The target was a virion protein from an unclassified Shewanella.

Target sequence, possibly a single domain: MAEFGLQWPIRGSDKRKSKVKGKPCHRRGPRPAKGIRNHNPLNIEAGCDWLGATGCDGRFVIFTSPWHGIRAGARVLRTYQRVHGIYTIDAIVSRWAPIHDNNPTHAYIDFVASSAGVAATSALTPEDYPRVLAAMIQFENGTCPYEMELINNAVAAGWAD

Starting minibinder sequence: MLYLDKEEKKLFSEAEKEIKEFFEELKKYNLSEKEIDKIYEEVKKEFIEEMKDNEQGEIVIENYFKKYKKEFLKSR

This is the structural model for those sequences.
């Protein structure tokens, strides 16, 4: 019945059970993540006059549609590129989720690079940004429920002058 | 912006440390690839289950396991 390879003694089975299990605000229920519900899948903070913003849920914008939320994310990445010279996945994600805030930033970078099919340190082309943003949406919310046609359209709008 | 509270951040940091230690301990055994893969999948499932209430949990845990498995295999 018991095979020794099925039991691994160095795994402390109880180490994480106490603190995370008592936290109600991140419970996975039948409802989508807050970012998906608010049409703000990239968790854009309030403070700018964003097209399609209808209100706030705490510090985060509520958009009238997911197109508007994705467009806003693309505008932020456009500003990163045009104003700050930030145009690689590692640089984008390092600013989005800085290591000094103890985020799992390296896991985020690796996930986006793998999902977008672009090395983390490579200069992004315009054609890369929809896949980069889709990967960021998936990391932020656990899923990306949007068709790539919607994402492509919203990103094109956000990138346009 | 990625927004995790302090407890979530600590949990990921602790999980990464534990996963790294798992692969360091695994070096002490002369295991076949098949045995390594079996143990790997079972231990990974446990970490993912403990993180099931976090939207990033599965993605981050899988990343840590991939990272340290790659480093472990290089060191053999």
């Amino acid at each position: 019945m018991a095979e020794f390879g099925l039991q691994w003694p160095i795994r402390g089975s109880d180490k994480r059970k106490s603190k995370v299990k008592g936290k109600p605000c991140h419970r996975r229920g039948p409802r989508p993540a807050k970012g998906i519900r608010n049409h703000n899948p990239l968790n854009i903070e309030a403070g700018c006059d964003w097209l399609g913003a209808t209100g706030c849920d705490g510090r985060f914008v509520i958009f009238t549609s997911p197109w508007h939320g994705i467009r806003a994310g693309a505008r932020v990445l456009r500003t990163y590129q045009r104003v700050h010279g930030i145009y690689t996945i590692d640089a984008i994600v390092s600013r989005w989720a800085p290591i000094h805030d103890n985020n799992p930033t390296h896991a985020y970078i690796d996930f986006v690079a793998s999902s977008a099919g672009v090395a983390a340190t490579s200069a992004l082309t315009p054609e890369d940004y929809p896949r980069v943003l889709a990967a960021m949406i998936q990391f932020e919310n656990g899923t990306c429920p949007y068709e790539m046609e919607l994402i492509n359209n919203a990103v094109a709008a956000g990138w346009a002058d | 912006m990625l927004y995790l509270d302090k407890e979530e951040k600590k949990l990921f940091s602790e999980a990464e440390k534990e996963i790294k230690e798992f692969f360091e301990e695994l070096k002490k055994y002369n295991l076949s690839e098949k045995e390594i893969d079996k143990i790997y999948e079972e231990v990974k499932k446990e970490f993912i289950e403990e993180m099931k209430d976090n939207e990033q949990g599965e993605i981050v845990i899988e990343n840590y396991f991939k990272k340290y498995k790659k480093e472990f295999l290089k060191s053999r």

None of these binders was made or tested, and all structures and binding effects are predictions.

## Step 1: Y3N

Binder Tyr3, in the N-terminal loop, hydrogen-bonded to target Glu45 and lay against Arg59 and Phe60. In this model, Y3N appeared to improve binding. Asn3 kept only the Phe60 contact, while binder Asp53 gained a salt bridge to target Arg27, so the benefit may have been indirect. This variant became the parent, the running best on which further substitutions were made.

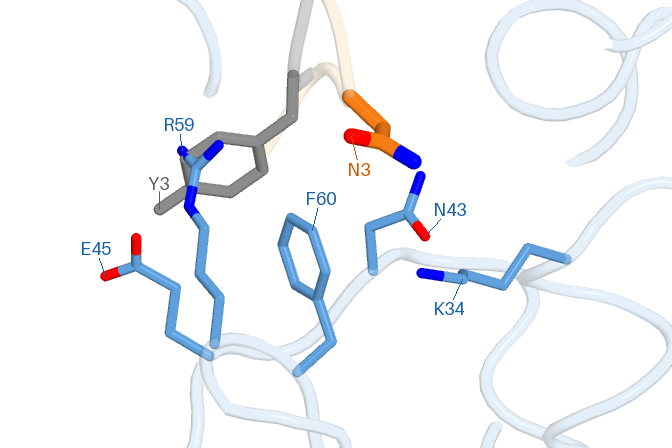
Y3N, with the old side chain gray, the new one orange, and target Lys34, Asn43, Glu45, Arg59 and Phe60 blue. Here and below, any dashes link polar atoms that lie close in one sampled model; the discussion ignores those that don't recur across predictions.

## Step 2: N63A

Asn63, in binder helix 3, touched target Ala107 and hydrogen-bonded to Asp110. The prediction for N63A was essentially no change in binding. Alanine retained the Ala107 contact without the hydrogen bond, suggesting that the bond contributed little. The parent was kept.

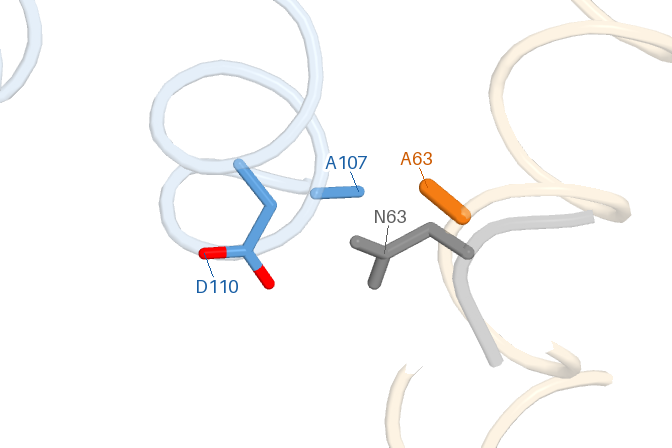
N63A beside target Ala107 and Asp110.

## Step 3: E55P and Q56R

Binder loop residue Glu55 touched target Ala33 and Asn141, while binder Gln56, opening helix 3, met target Phe139 and hydrogen-bonded to the Glu140 backbone. Our model suggested that E55P with Q56R greatly hindered recognition of the target. The binder could not be placed reliably, leaving its new contacts unknown. Proline's rigidity or arginine's bulk could have been responsible, and both substitutions were dropped.

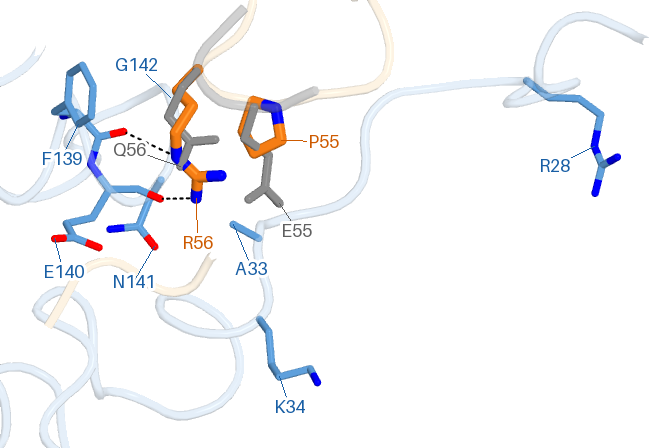
E55P and Q56R near target Ala33, Phe139, Glu140 and Asn141.

## Step 4: K67R

Lys67, in binder helix 3, had no lasting contact with the target. After K67R, the binder was predicted to bind much more tightly. Arg67 lay against target His106 and formed a salt bridge with Asp110. The binder also moved, and its Leu26, Tyr29 and Ile39 left target Trp8. Since the charge was unchanged, arginine's longer reach and flat guanidinium group probably mattered. K67R was carried forward.

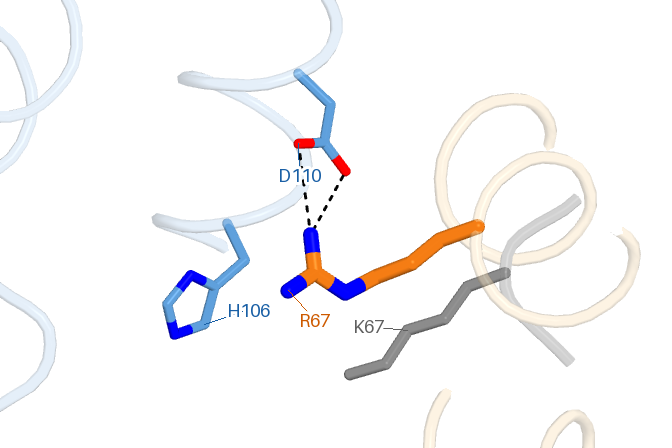
K67R beside target His106 and Asp110.

## Step 5: R67N

R67N replaced the binder arginine that engaged target His106 and Asp110. In this model, it appeared to leave the binder worse at binding. Asn67 hydrogen-bonded to Asp110 but did not reach His106, and a short neutral amide seemed a poor replacement for the salt bridge. Arg67 stayed.

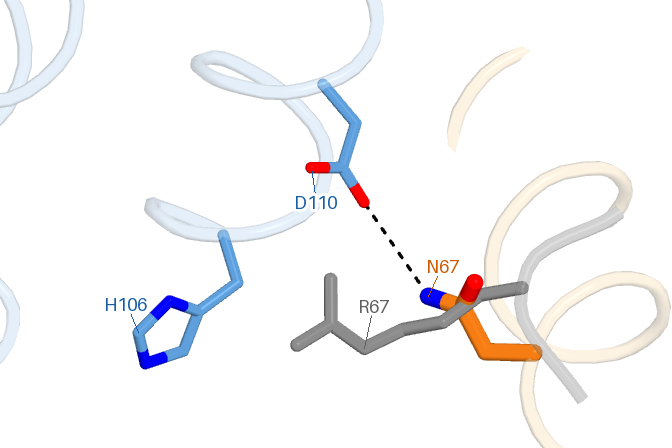
R67N with target His106 and Asp110.

## Step 6: N54T

Binder Asn54, in the loop before helix 3, had no regular partner on the target. For N54T, the computed result was likely no change in binding. Threonine found no partner either, consistent with a position contributing little to the interface. The parent was retained.

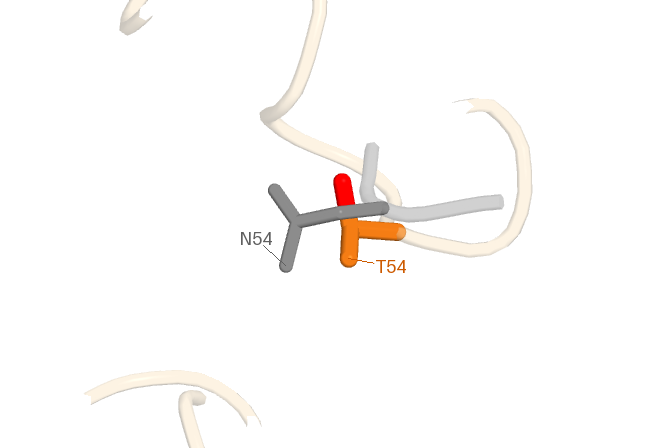
N54T, with no target residue near enough to draw.

## Step 7: V43I

Val43, in binder helix 2, only grazed target Met1. Our model suggested that V43I did not affect recognition. Isoleucine reached target Met1, Trp8 and Pro9, but this added nonpolar contact brought no evident benefit, and V43I was not kept.

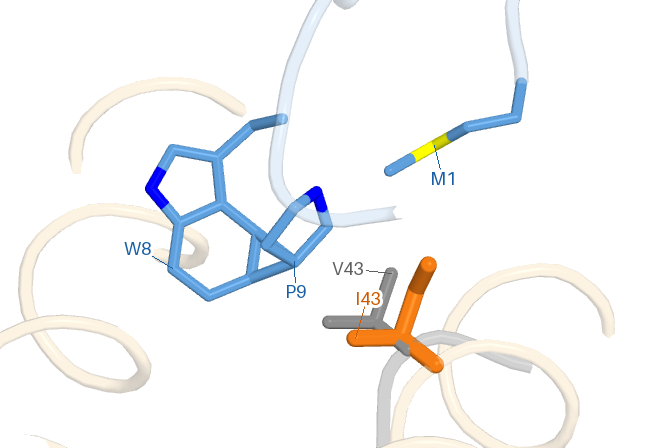
V43I near target Met1, Trp8 and Pro9.

## Step 8: N63T

Binder Asn63 now rested against target Ala107 and Phe111. After N63T, the binder was expected to bind as before. Threonine touched only Ala107, and binder Arg67 lost contact with target His106. Together with N63A, this suggested that position 63 tolerated small side chains. Asn63 remained.

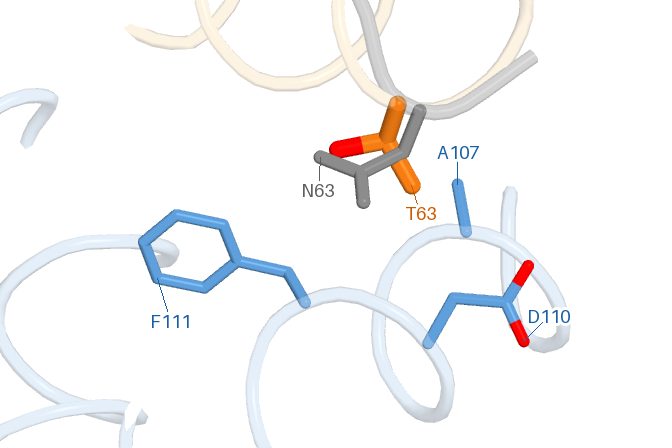
N63T with target Ala107, Asp110 and Phe111.

## Step 9: E14D

Glu14, in binder helix 1, did not consistently touch the target. In this model, E14D appeared to leave binding no better or worse. Aspartate preserved the charge and likewise stayed free of the target, which probably explained the result. The parent was unchanged.

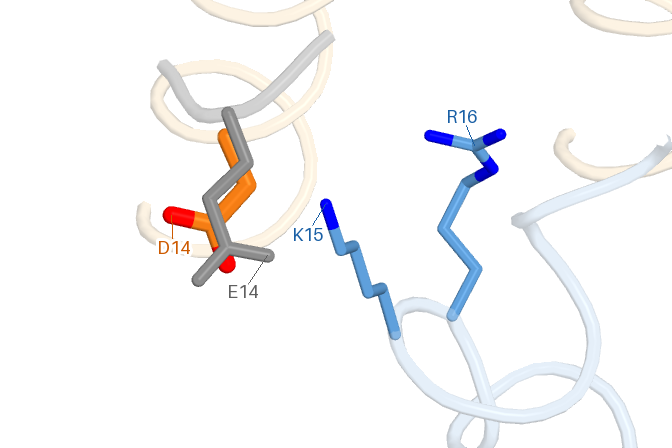
E14D near target Lys15 and Arg16.

## Step 10: I59R

Ile59, in binder helix 3, sat among target Phe111, Gln138, Phe139 and Gly142. The prediction for I59R was much worse binding. Arginine still met both phenylalanines but lost Gln138 and Gly142. This largely nonpolar patch probably suited a branched hydrocarbon better than a long, charged side chain. Ile59 was kept.

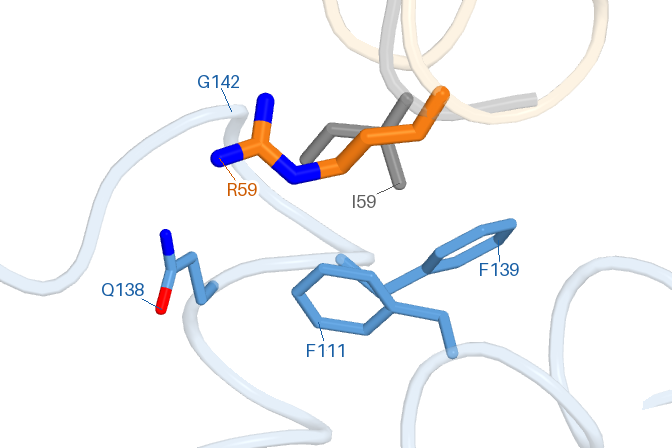
I59R among target Phe111, Gln138, Phe139 and Gly142.

## Step 11: E18L and E55F

Glu18, in binder helix 1, formed salt bridges with target Arg11, Lys15 and Arg16, and binder Glu55 touched target Ala33. Our model suggested that E18L with E55F enhanced recognition. The binder repositioned, with Leu18 against target Leu6 and Trp8, and Phe55 against target Arg31, Pro32 and Ala33. Burying nonpolar surface may have outweighed the lost salt bridges, although neither substitution was assessed alone. Both entered the parent.

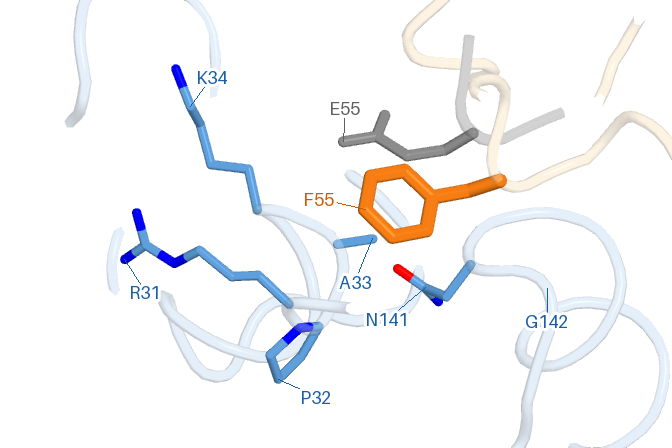
E55F beside target Arg31, Pro32 and Ala33.

## Step 12: N3Q and I59V

Binder Asn3 touched target Phe60, and binder Ile59 still occupied the patch around target Phe111 and Phe139. After N3Q and I59V, the binder was predicted to bind much more loosely. Gln3 kept Phe60 and added a hydrogen bond to target Asn43, whereas Val59 lost target Gln138 and Gly142. Valine may have underfilled the patch, but a cost from N3Q could not be excluded. Neither was retained.

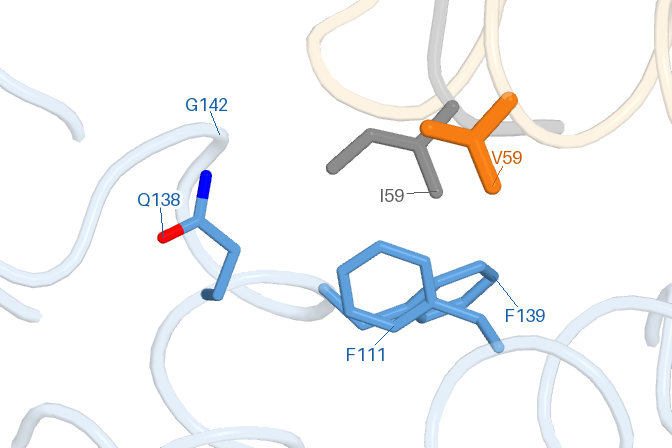
I59V among target Phe111, Gln138, Phe139 and Gly142.

## Step 13: E46Q

Glu46, in binder helix 2, lay against target Met1 and hydrogen-bonded to its backbone. In this model, E46Q appeared to make no difference to binding. Glutamine merely brushed target Trp8, while binder Ile39 picked up target Met1 and binder Arg67 regained target His106, perhaps compensating. The parent kept Glu46.

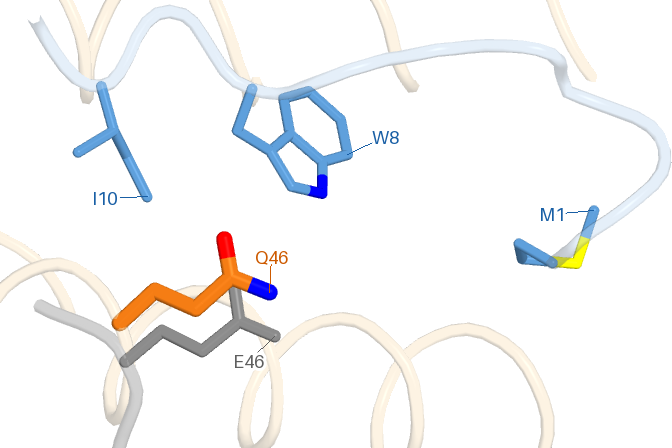
E46Q near target Met1, Trp8 and Ile10.

## Step 14: F47W

Phe47, in binder helix 2, contacted target Met1 and Trp8. For F47W, the computed result was far weaker binding. Trp47 met target Trp8 and Ile10 but lost Met1, and the binder settled differently. The larger ring may have forced a less favorable fit, and F47W was discarded.

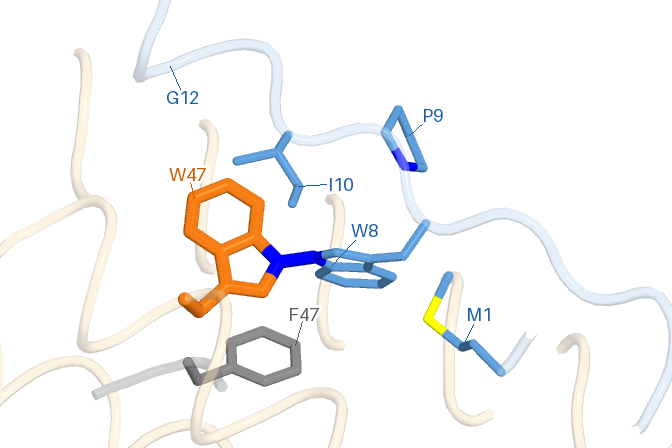
F47W with target Met1, Trp8, Pro9 and Ile10.

## Step 15: L2K and E14F

Binder Leu2, in the N-terminal loop, nestled among target Ala97, Asn103, Pro104, Tyr108, Phe139 and Glu140, while binder Glu14 skimmed target Pro9 and Arg11. Our model suggested that L2K with E14F severely hindered recognition. Lys2 gained a backbone hydrogen bond to target Arg59 but lost Pro104, Phe139 and Glu140, and binder Met1 lost its hydrogen bonds to target Leu42 and Asn43. Phe14 only grazed Arg11. A charge in leucine's pocket seemed the likelier cause, though the substitutions were not separated. Both were dropped.

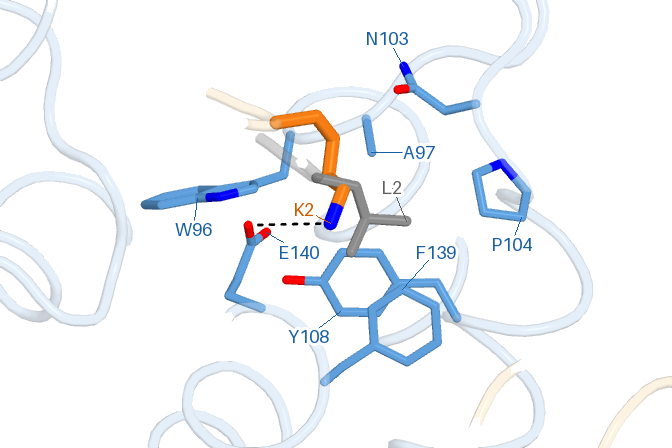
L2K among target Ala97, Asn103, Pro104, Tyr108, Phe139 and Glu140.

## Step 16: D53R

Binder Asp53, in the loop before helix 3, made marginal contact with target Arg27. After D53R, the binder was expected to bind far more loosely. Arg53 found no stable partner and the binder moved, separating its Phe55 from target Pro32 and Ala33 and reducing contact between its Gln56 and target Glu140. Repulsion from Arg27 was a plausible cause. Asp53 stayed.

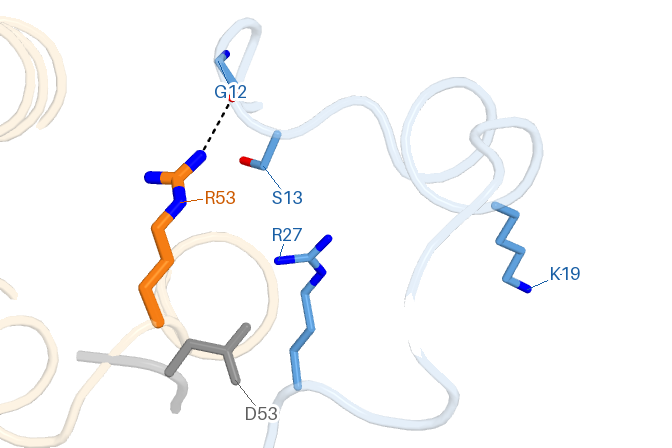
D53R near target Gly12, Ser13, Lys19 and Arg27.

## The final design and the target's preferences

The best design was the parent from step 11, carrying Y3N, E18L, E55F and K67R. It was predicted to bind far better than the starting design, with a confidently modelled interface.

Final sequence: MLNLDKEEKKLFSEAEKLIKEFFEELKKYNLSEKEIDKIYEEVKKEFIEEMKDNFQGEIVIENYFKRYKKEFLKSR

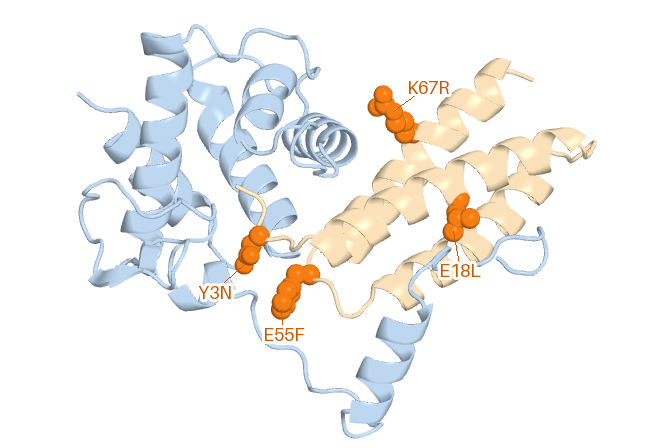
The final complex, with the target pale blue, the binder pale orange and the substituted side chains as orange spheres.

The predictions favored a binder with aliphatic side chains around target Phe139: leucine at position 2, also reaching target Pro104 and Tyr108, and isoleucine at 59, also reaching target Phe111, Gln138 and Gly142. Hydrogen bonds flanked these anchors, from the binder's Met1 backbone to target Leu42 and Asn43, and from its Gln56 to the target's Glu140 backbone. Opposite target Asp110, arginine at 67 was preferred to lysine or asparagine.

Elsewhere on the binder, the model preferred asparagine to tyrosine at 3, and phenylalanine to tryptophan at 47. It also favored, as a pair, leucine at 18 against target Leu6 and Trp8 and phenylalanine at 55 against target Arg31 to Ala33. Modest substitutions at binder positions 14, 43, 46, 54 and 63 made little computed difference, even when they added contacts.

The predictions argued against arginine at binder positions 53 and 59 and extra bulk at 47. Lysine at 2, proline at 55, arginine at 56 and valine at 59 also looked best avoided, though less certainly, because each came with a second substitution.